Fitting a helical minibinder to the Cor protein

How does a helix grip a surface made of β-strands and loops? The site on Cor, a protein from Enterobacterales, mixes greasy side chains with glycines and serines that leave backbone exposed. A binder has to cover the oily parts without crowding the shallow ones or stranding polar groups away from water. Every structure and binding outcome here came from computation, and none was measured.

The target: MKMINAAAVVLVSLMASGCASNTPPLCYNEAVVMKNRVSVPVFGIRKPVSTTEYLSGGSFGYQWVERSAFTDTSACDRLPVTE

The starting binder, 83 residues long: DEEKKLKELITQARLLPAYVSHSKDREKMIKMMQDFLKEIEKKAEEVKDDEELKKKFKKLKKDVKILFAKVLQKFAKEEKHHH

Here is the predicted structure of the unmutated complex.
Amino acid sequence: MKMINAAAVVLVSLMASGCASNTPPLCYNEAVVMKNRVSVPVFGIRKPVSTTEYLSGGSFGYQWVERSAFTDTSACDRLPVTE
Amino acid sequence: DEEKKLKELITQARLLPAYVSHSKDREKMIKMMQDFLKEIEKKAEEVKDDEELKKKFKKLKKDVKILFAKVLQKFAKEEKHHH
Repeated sequence: MKMINAAAVVLVSLMASGCASNTPPLCYNEAVVMKNRVSVPVFGIRKPVSTTEYLSGGSFGYQWVERSAFTDTSACDRLPVTE
Repeated sequence: DEEKKLKELITQARLLPAYVSHSKDREKMIKMMQDFLKEIEKKAEEVKDDEELKKKFKKLKKDVKILFAKVLQKFAKEEKHHH
């Protein structure tokens, strides 16, 4: 029951607390999901310790995703942190 | 090395809410979600000897199925509303 690990709880919690927004993204990162190159909109940039994280999501929820999840972050890296 | 694969899949799953929120190609999105679930199931079968890891793959599969169900429900509502 409480063995839901932090990643699973975070996904559910973010979707429950996320507000759908028509706010345009700050920039786009590139990633590969199941061999498909996808453009991932970014709505926030933070560096809580030493690694940059990007706020990604939309109507199905938002979460902070670390830089290592993306294949190209150059467009977003030109912008200052927002948090 | 099976735990490393689990972490890679969890990382990709963290990008799914952003991808499905902004993708306009419903058929490609459905196919990619189906392929993602098949990959998780395949890897869960490959780790038969590690019950703890197998449970983590099954938990990941369940979480992705929940997101997929929400995506399909949204498409059904959009079809009805758009119609």

In the starting model, the binder's first helix lay across Cor's strands and reached the loop around Cor's Phe60. The second helix sat by Cor's Met34, and the third met Phe60. A script chose the swaps, all in the binder, and each mutant was compared with the template, meaning the best design up to that point.

Mutant 1. F36R was computed against the template and came out negative for predicted binding. The binder's Phe36, on the second helix, had rested against Cor's Met34, and with arginine there the model found no reliable pose. A charged group was probably a poor neighbour for that oily side chain. The template stayed.

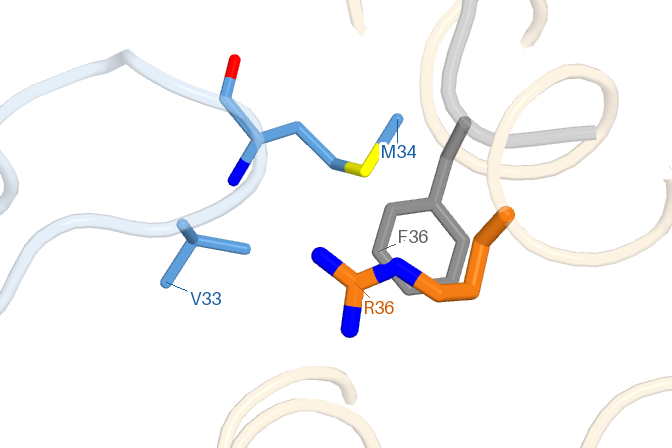
F36R beside Cor's Val33 and Met34, with the old side chain gray, the new one orange and the target's residues blue. Throughout, dashed lines are the polar contacts of just the one model drawn; the text counts only contacts that most of the models share.

Mutant 2. For K74S, the predicted call was little change in binding. The binder's Lys74, on the third helix, touched Cor's Phe60, and the much shorter serine did too. Neither the charge nor the long chain seemed important, and the swap was not kept.

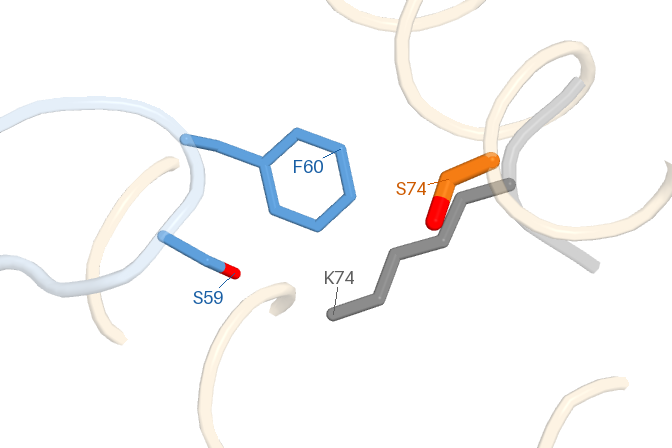
K74S near Cor's Ser59 and Phe60.

Mutant 3. D35F on the binder left predicted binding about level. Asp35, on the second helix, had only grazed Cor's Met34, whereas phenylalanine settled against it. The added nonpolar contact brought no clear benefit, so the template stood.

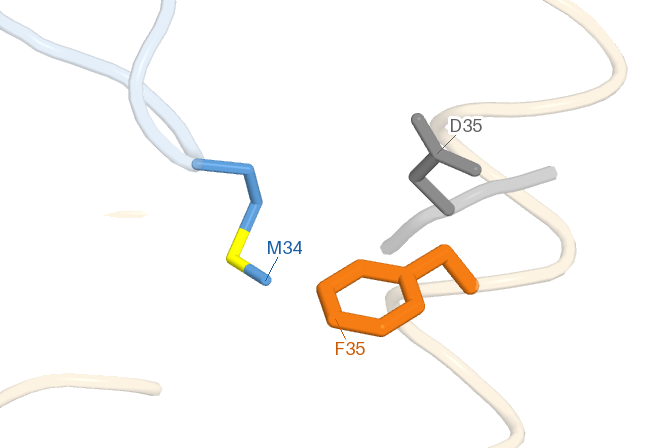
D35F next to Cor's Met34.

Mutant 4. The A18F+K59P mutant was predicted to bind about as well as the template. The binder's Ala18 sat over Cor's Ser56 and Gly57, and phenylalanine added Val40, while position 59 made no lasting contact either way. The pose shifted: the binder's Arg14 and Tyr19 gained hydrogen bonds, but its Ser21 lost one and its Leu15 left Cor's Val65. Gains and losses may have cancelled, and neither swap was kept.

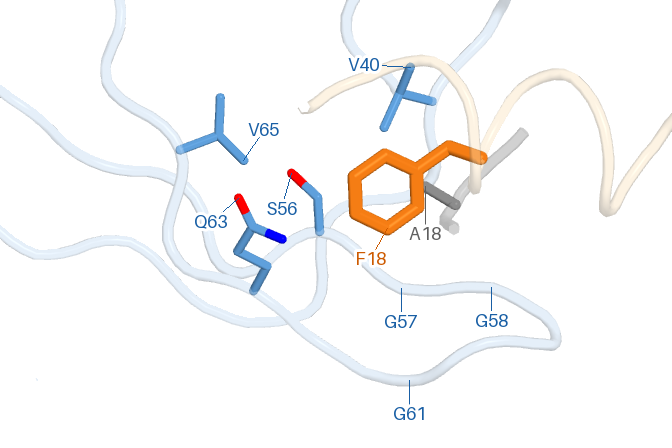
A18F among Cor's Val40, Ser56, Gly57 and neighbouring residues.

Mutant 5. With S21I+V71T, the modelled interaction was strongly disfavoured. The binder's Ser21 had lain against Cor's Gly58 and hydrogen-bonded to the backbone of Ser59 and Phe60, while its Val71 touched the Phe60 side chain. No convincing pose remained. Branched isoleucine may have crowded the loop, or threonine's hydroxyl may have spoiled a nonpolar contact. Both were dropped.

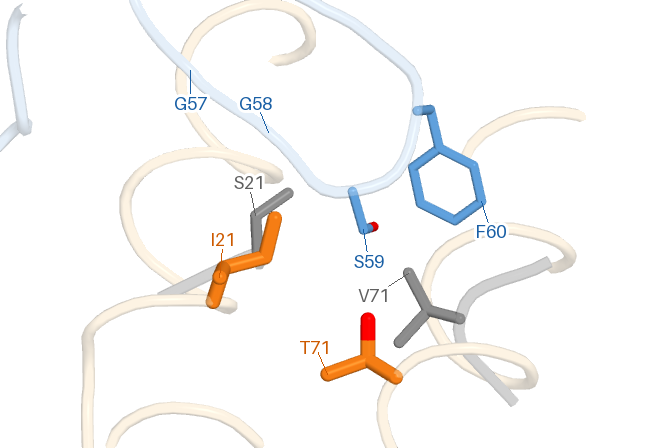
S21I+V71T around Cor's loop from Gly57 to Phe60.

Mutant 6. Computed against the template, M32I was positive for binding. On the second helix, Met32 had touched Cor's Val33 and Met34, and isoleucine leaned on Asn36 instead. The first helix also gained contacts: Gln12 with Cor's Val33, Ala18 with Pro41, and His22 with Phe43. The shorter, stiffer side chain may have let the whole binder seat more snugly. This became the template.

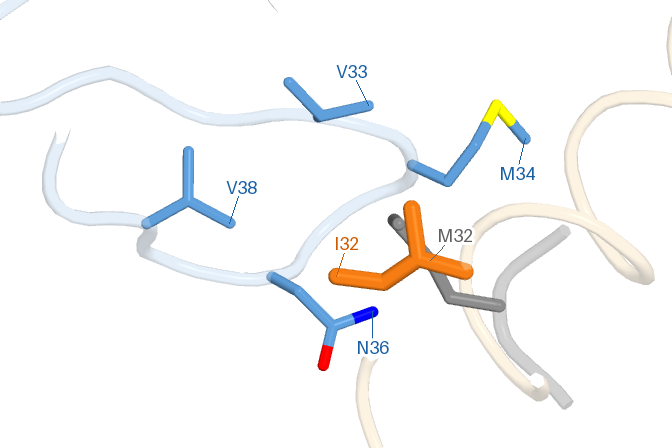
M32I beside Cor's Val33, Met34, Asn36 and Val38.

Mutant 7. L15W drew a prediction of reduced binding. The binder's Leu15, in the middle of the first helix's contact face, had touched Cor's Val40 and Phe70. Tryptophan kept those and spread over Ala31, Val32, Val33, Val38 and Val65, but the binder's His22 lost its hydrogen bond to the Gly57 backbone. Despite its wider reach, the ring was perhaps too bulky for the helix to lie well. Leucine stayed.

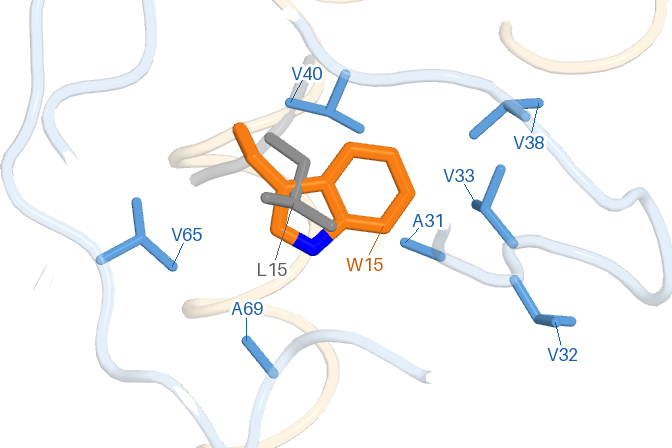
L15W among Cor's Ala31, Val33, Val38, Val40 and Val65, with the old binder laid onto the new pose.

Mutant 8. A18T+I32Y sent predicted binding far down. The binder's Ala18 had fitted against Cor's Pro41, Ser56 and Gly57, and its Ile32 against Asn36, but the mutant had no dependable pose. Size at 18 was an incomplete explanation, since phenylalanine had been tolerated there in mutant 4. Threonine's branching or tyrosine's bulk could have been responsible, and the pair was discarded.

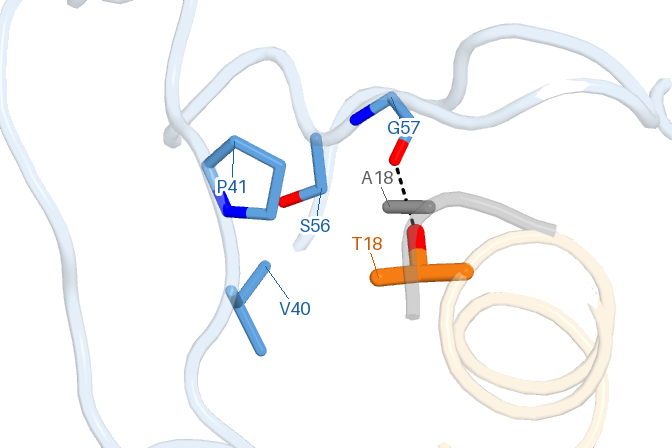
A18T near Cor's Val40, Pro41, Ser56 and Gly57.

Mutant 9. The A13D+Y19D mutant was expected to bind far worse. On the first helix, Ala13 had just brushed Cor's Val10, and Tyr19 had covered Val38. The model could no longer place the binder with confidence. Trading an aromatic ring for a charge beside valine was a plausible cause, although the aspartate at 13 could also have contributed. Neither was retained.

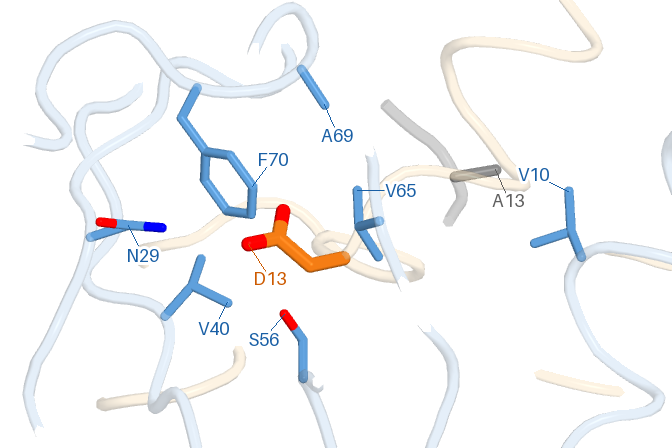
A13D with Cor's Val10, Val40, Val65 and Phe70 among the residues drawn, the mutant laid onto the earlier design's pose.

Mutant 10. Under I10W+R14W, the predicted interaction was heavily disfavoured. The binder's Ile10 had no steady partner, and tryptophan there hardly reached Cor. Its Arg14 had hydrogen-bonded to Cor's Gln63 and the Trp64 backbone, whereas Trp14 lay along Phe60 to Gln63 and bonded to the Ser56 backbone. The pose moved, pulling the binder's Thr11, Gln12 and Val20 off their partners. The two large rings apparently displaced a better arrangement, and the template held.

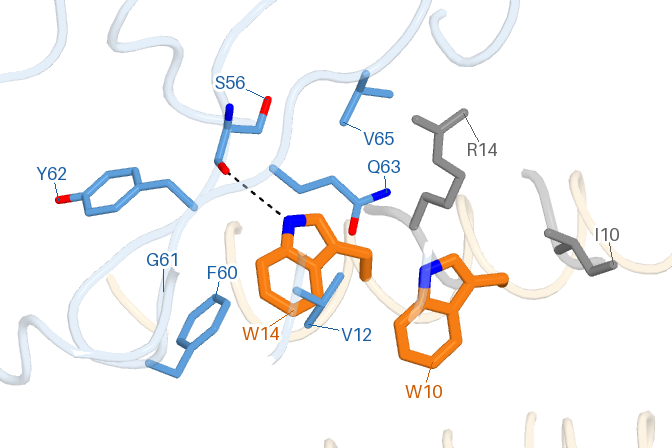
I10W+R14W with Cor's Ser56 and the stretch from Phe60 to Gln63.

Mutant 11. The computed outcome for V71M was flat for binding. Valine and methionine both met Cor's Phe60 from the third helix. The binder's Tyr19 gained contacts while its Ala18, His22 and Lys28 lost some. Either nonpolar side chain seemed adequate, and valine remained.

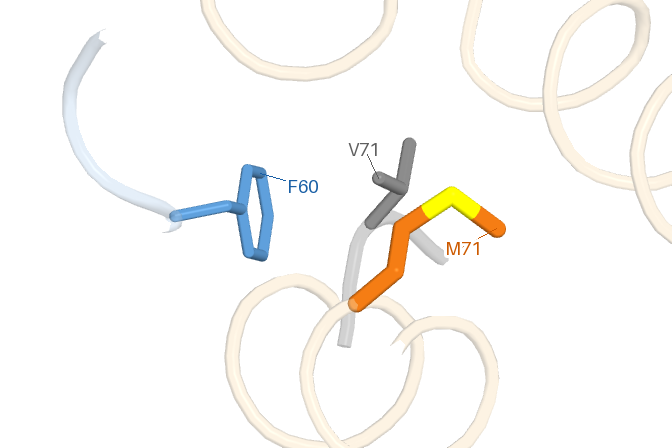
V71M against Cor's Phe60.

Mutant 12. For A13P, the predicted call was a large loss of binding, with no trustworthy pose. The binder's Ala13 scarcely touched Cor's Val10, so lost contact explained little. Proline lacks the backbone NH that a helix needs, and it probably distorted the first helix between the contact residues Gln12 and Arg14. It was not carried forward.

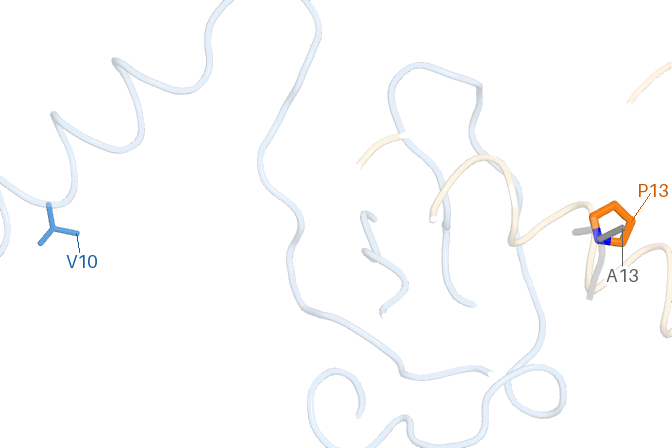
A13P near Cor's Val10.

Mutant 13. Q12E+F36M on the binder moved predicted binding up. Glu12, like glutamine, lay on Cor's Val33 and hydrogen-bonded to the Met34 backbone. Met36 kept Phe36's contact with Cor's Met34 but not with Val33, and the binder's His22 lost its bond to Gly57. These contacts did not explain the gain, though a carboxylate is a good acceptor for a backbone NH and methionine is pliable. Both swaps entered the template, with the credit unresolved.

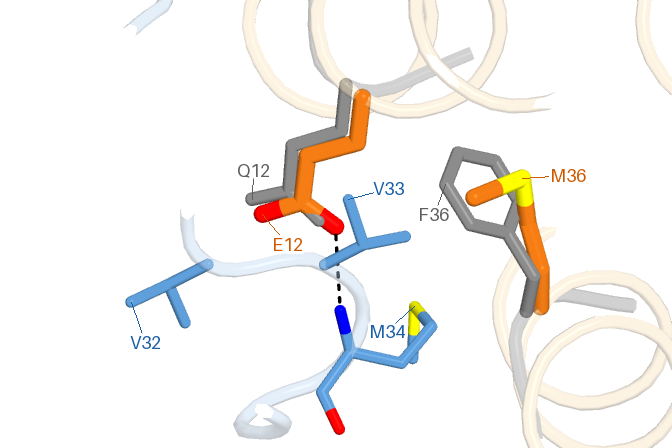
Q12E+F36M beside Cor's Val32, Val33 and Met34.

Mutant 14. The L15K+A18L mutant was modelled as binding far worse, and it found no settled pose. The binder's Leu15 had nestled among Cor's Val33, Val40 and Phe70, a costly place to bury lysine's charge. Its Ala18 had sat close to Pro41, Ser56 and Gly57, where leucine may have added strain. The two effects could not be separated, and both swaps were dropped.

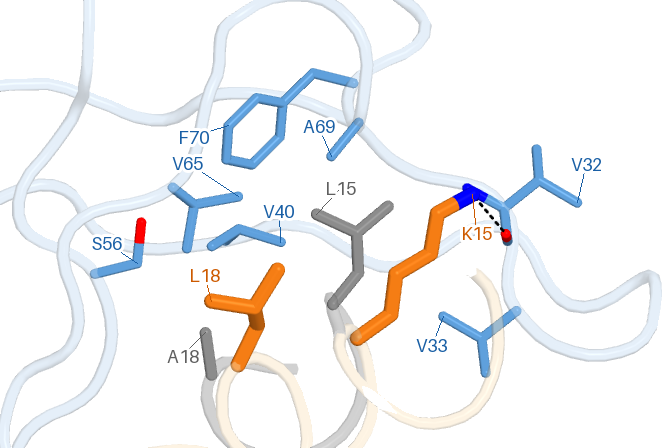
L15K+A18L with Cor's Val33, Val40, Ser56, Val65 and Phe70.

Mutant 15. With E12R+M36N, the computed interaction was strongly disfavoured. Arg12 touched Cor's Val33 and Met34 but lost glutamate's backbone hydrogen bond, as suits a side chain that donates rather than accepts. Asn36 still met Met34, now with a polar amide. The binder's His22 regained its bond to Gly57, but its Arg14 lost bonds to Gln63 and Trp64, and its Pro17 left Phe60. Either swap could have done the damage, and the template stayed.

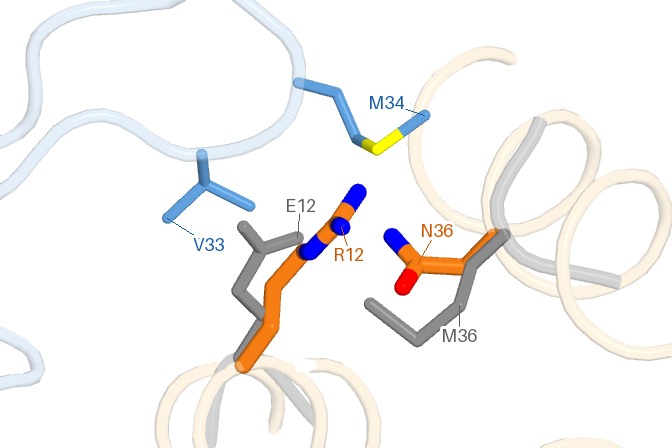
E12R+M36N at Cor's Val33 and Met34, with the old binder laid onto the new pose.

Mutant 16. Computed against the template, E39V made little difference to binding. Glu39, further along the second helix, had reached Cor's Met34, while the shorter valine only skimmed it. That contact appeared dispensable, and the swap was not adopted.

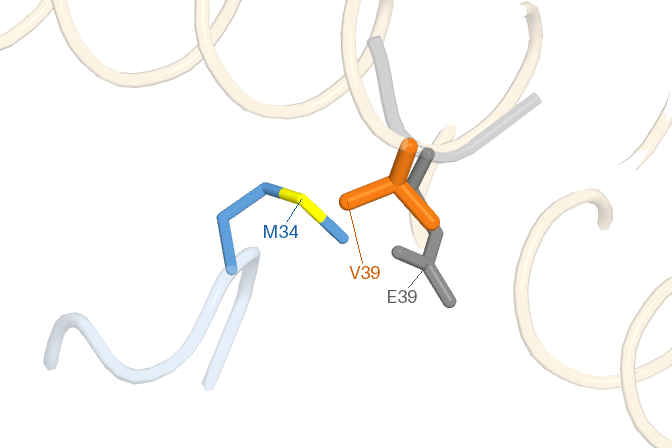
E39V near Cor's Met34.

Mutant 17. For P17K+S21A, the predicted call was enhanced binding. The binder's Pro17 had touched Cor's Phe60, and lysine extended this to Gly61. Ala21 gave up serine's backbone hydrogen bonds but lay against Gly58 and Phe60. The binder's Leu15 gained Cor's Ala31, while its Arg14 lost the bond to Trp64. Replacing a proline with two helix-friendly residues in the segment may have steadied the first helix, though neither swap was tested alone. Both joined the template.

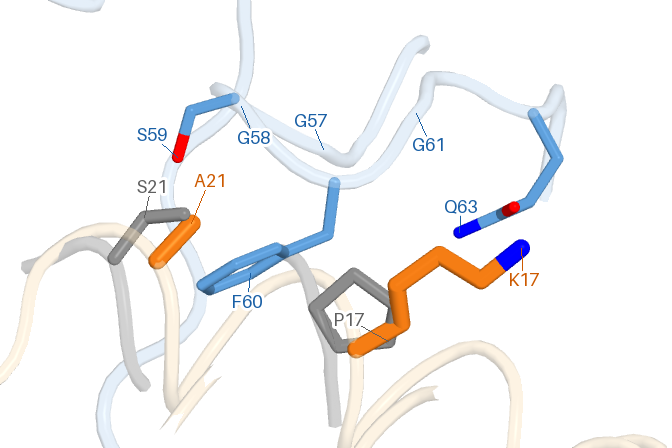
P17K+S21A along Cor's loop from Gly57 to Gly61, with Gln63.

Mutant 18. D35Q+K74M left predicted binding roughly where it was. Gln35 kept aspartate's contact with Cor's Met34 and added a hydrogen bond to Cor's Asn36, as did the binder's Lys31. Met74 rested on Phe60, which lysine had only grazed in this template. As in mutants 2 and 3, these positions seemed permissive. The template was unchanged.

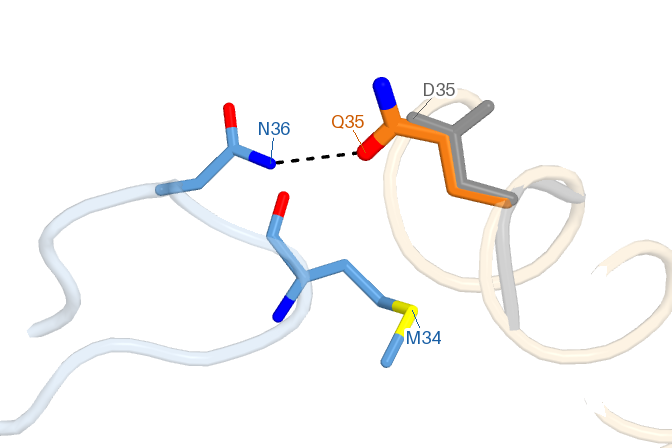
D35Q beside Cor's Met34 and Asn36, with the old binder laid onto the new pose.

Mutant 19. The Y19F+L67F mutant was predicted to bind worse. Phe19 still covered Cor's Val38, and Phe67, on the third helix, still met Phe60. However, the binder's Lys17 lost Phe60 and Gly61, and its Leu15 lost Ala31. The larger residue at 67 may have nudged the loop away, or tyrosine's hydroxyl may have mattered. Neither swap was kept.

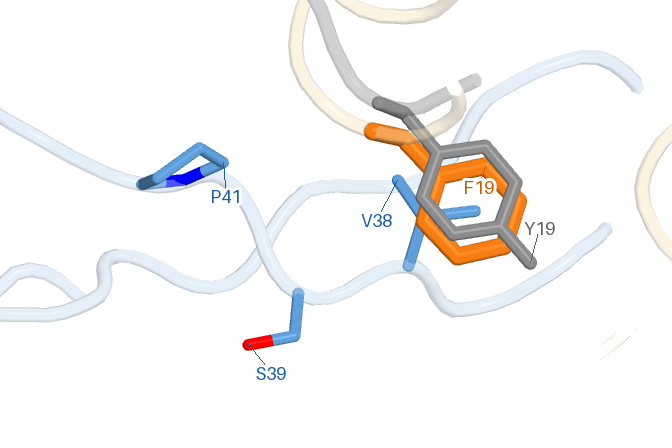
Y19F near Cor's Val38, Ser39 and Pro41, with the old binder laid onto the new pose.

The best design overall was mutant 17, carrying Q12E+P17K+S21A+M32I+F36M. It was predicted to bind far better than the starting design, with a confidently modelled interface.

Its sequence: DEEKKLKELITEARLLKAYVAHSKDREKMIKIMQDMLKEIEKKAEEVKDDEELKKKFKKLKKDVKILFAKVLQKFAKEEKHHH

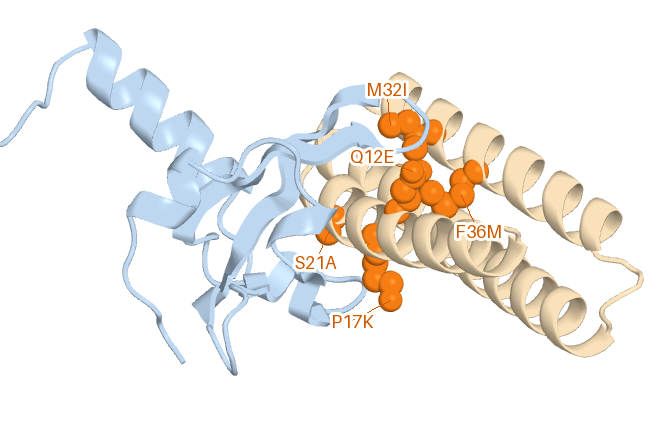
The whole final complex, with Cor pale blue, the binder pale orange and the side chains that differ from the start as orange spheres.

So what did Cor want? The predictions favoured an intact first helix carrying most of the interface. Leu15 filled the oily patch of Cor's Ala31, Val33, Val40, Ala69 and Phe70, and Tyr19 covered Val38. Small alanines at 18 and 21 lay close to the stretch from Ser56 to Phe60, with His22 against Pro25, Pro41 and Phe43. Position 12 seemed to need a hydrogen-bond acceptor for the Met34 backbone, and Arg14 met Gln63.

On either side, the models favoured moderate nonpolar side chains at binder positions 32 and 36, by Cor's Met34, and a collar of Lys17, Val20, Leu67, Lys70 and Val71 around Cor's Phe60. Positions 35, 39 and 74 tolerated the swaps tried, and extra contacts at 35 or 74 earned no clear gain.

The clearest things to avoid, each from a single swap, were proline at 13, tryptophan at 15 and arginine at 36. Paired swaps also cautioned, less firmly, against charges at 15 or 19, arginine at 12, asparagine at 36, branched residues at 18 or 21, and large rings at 10, 14, 32 or 67. Overall, the predictions favoured side chains that let the helices sit closely over those that simply touched more of Cor.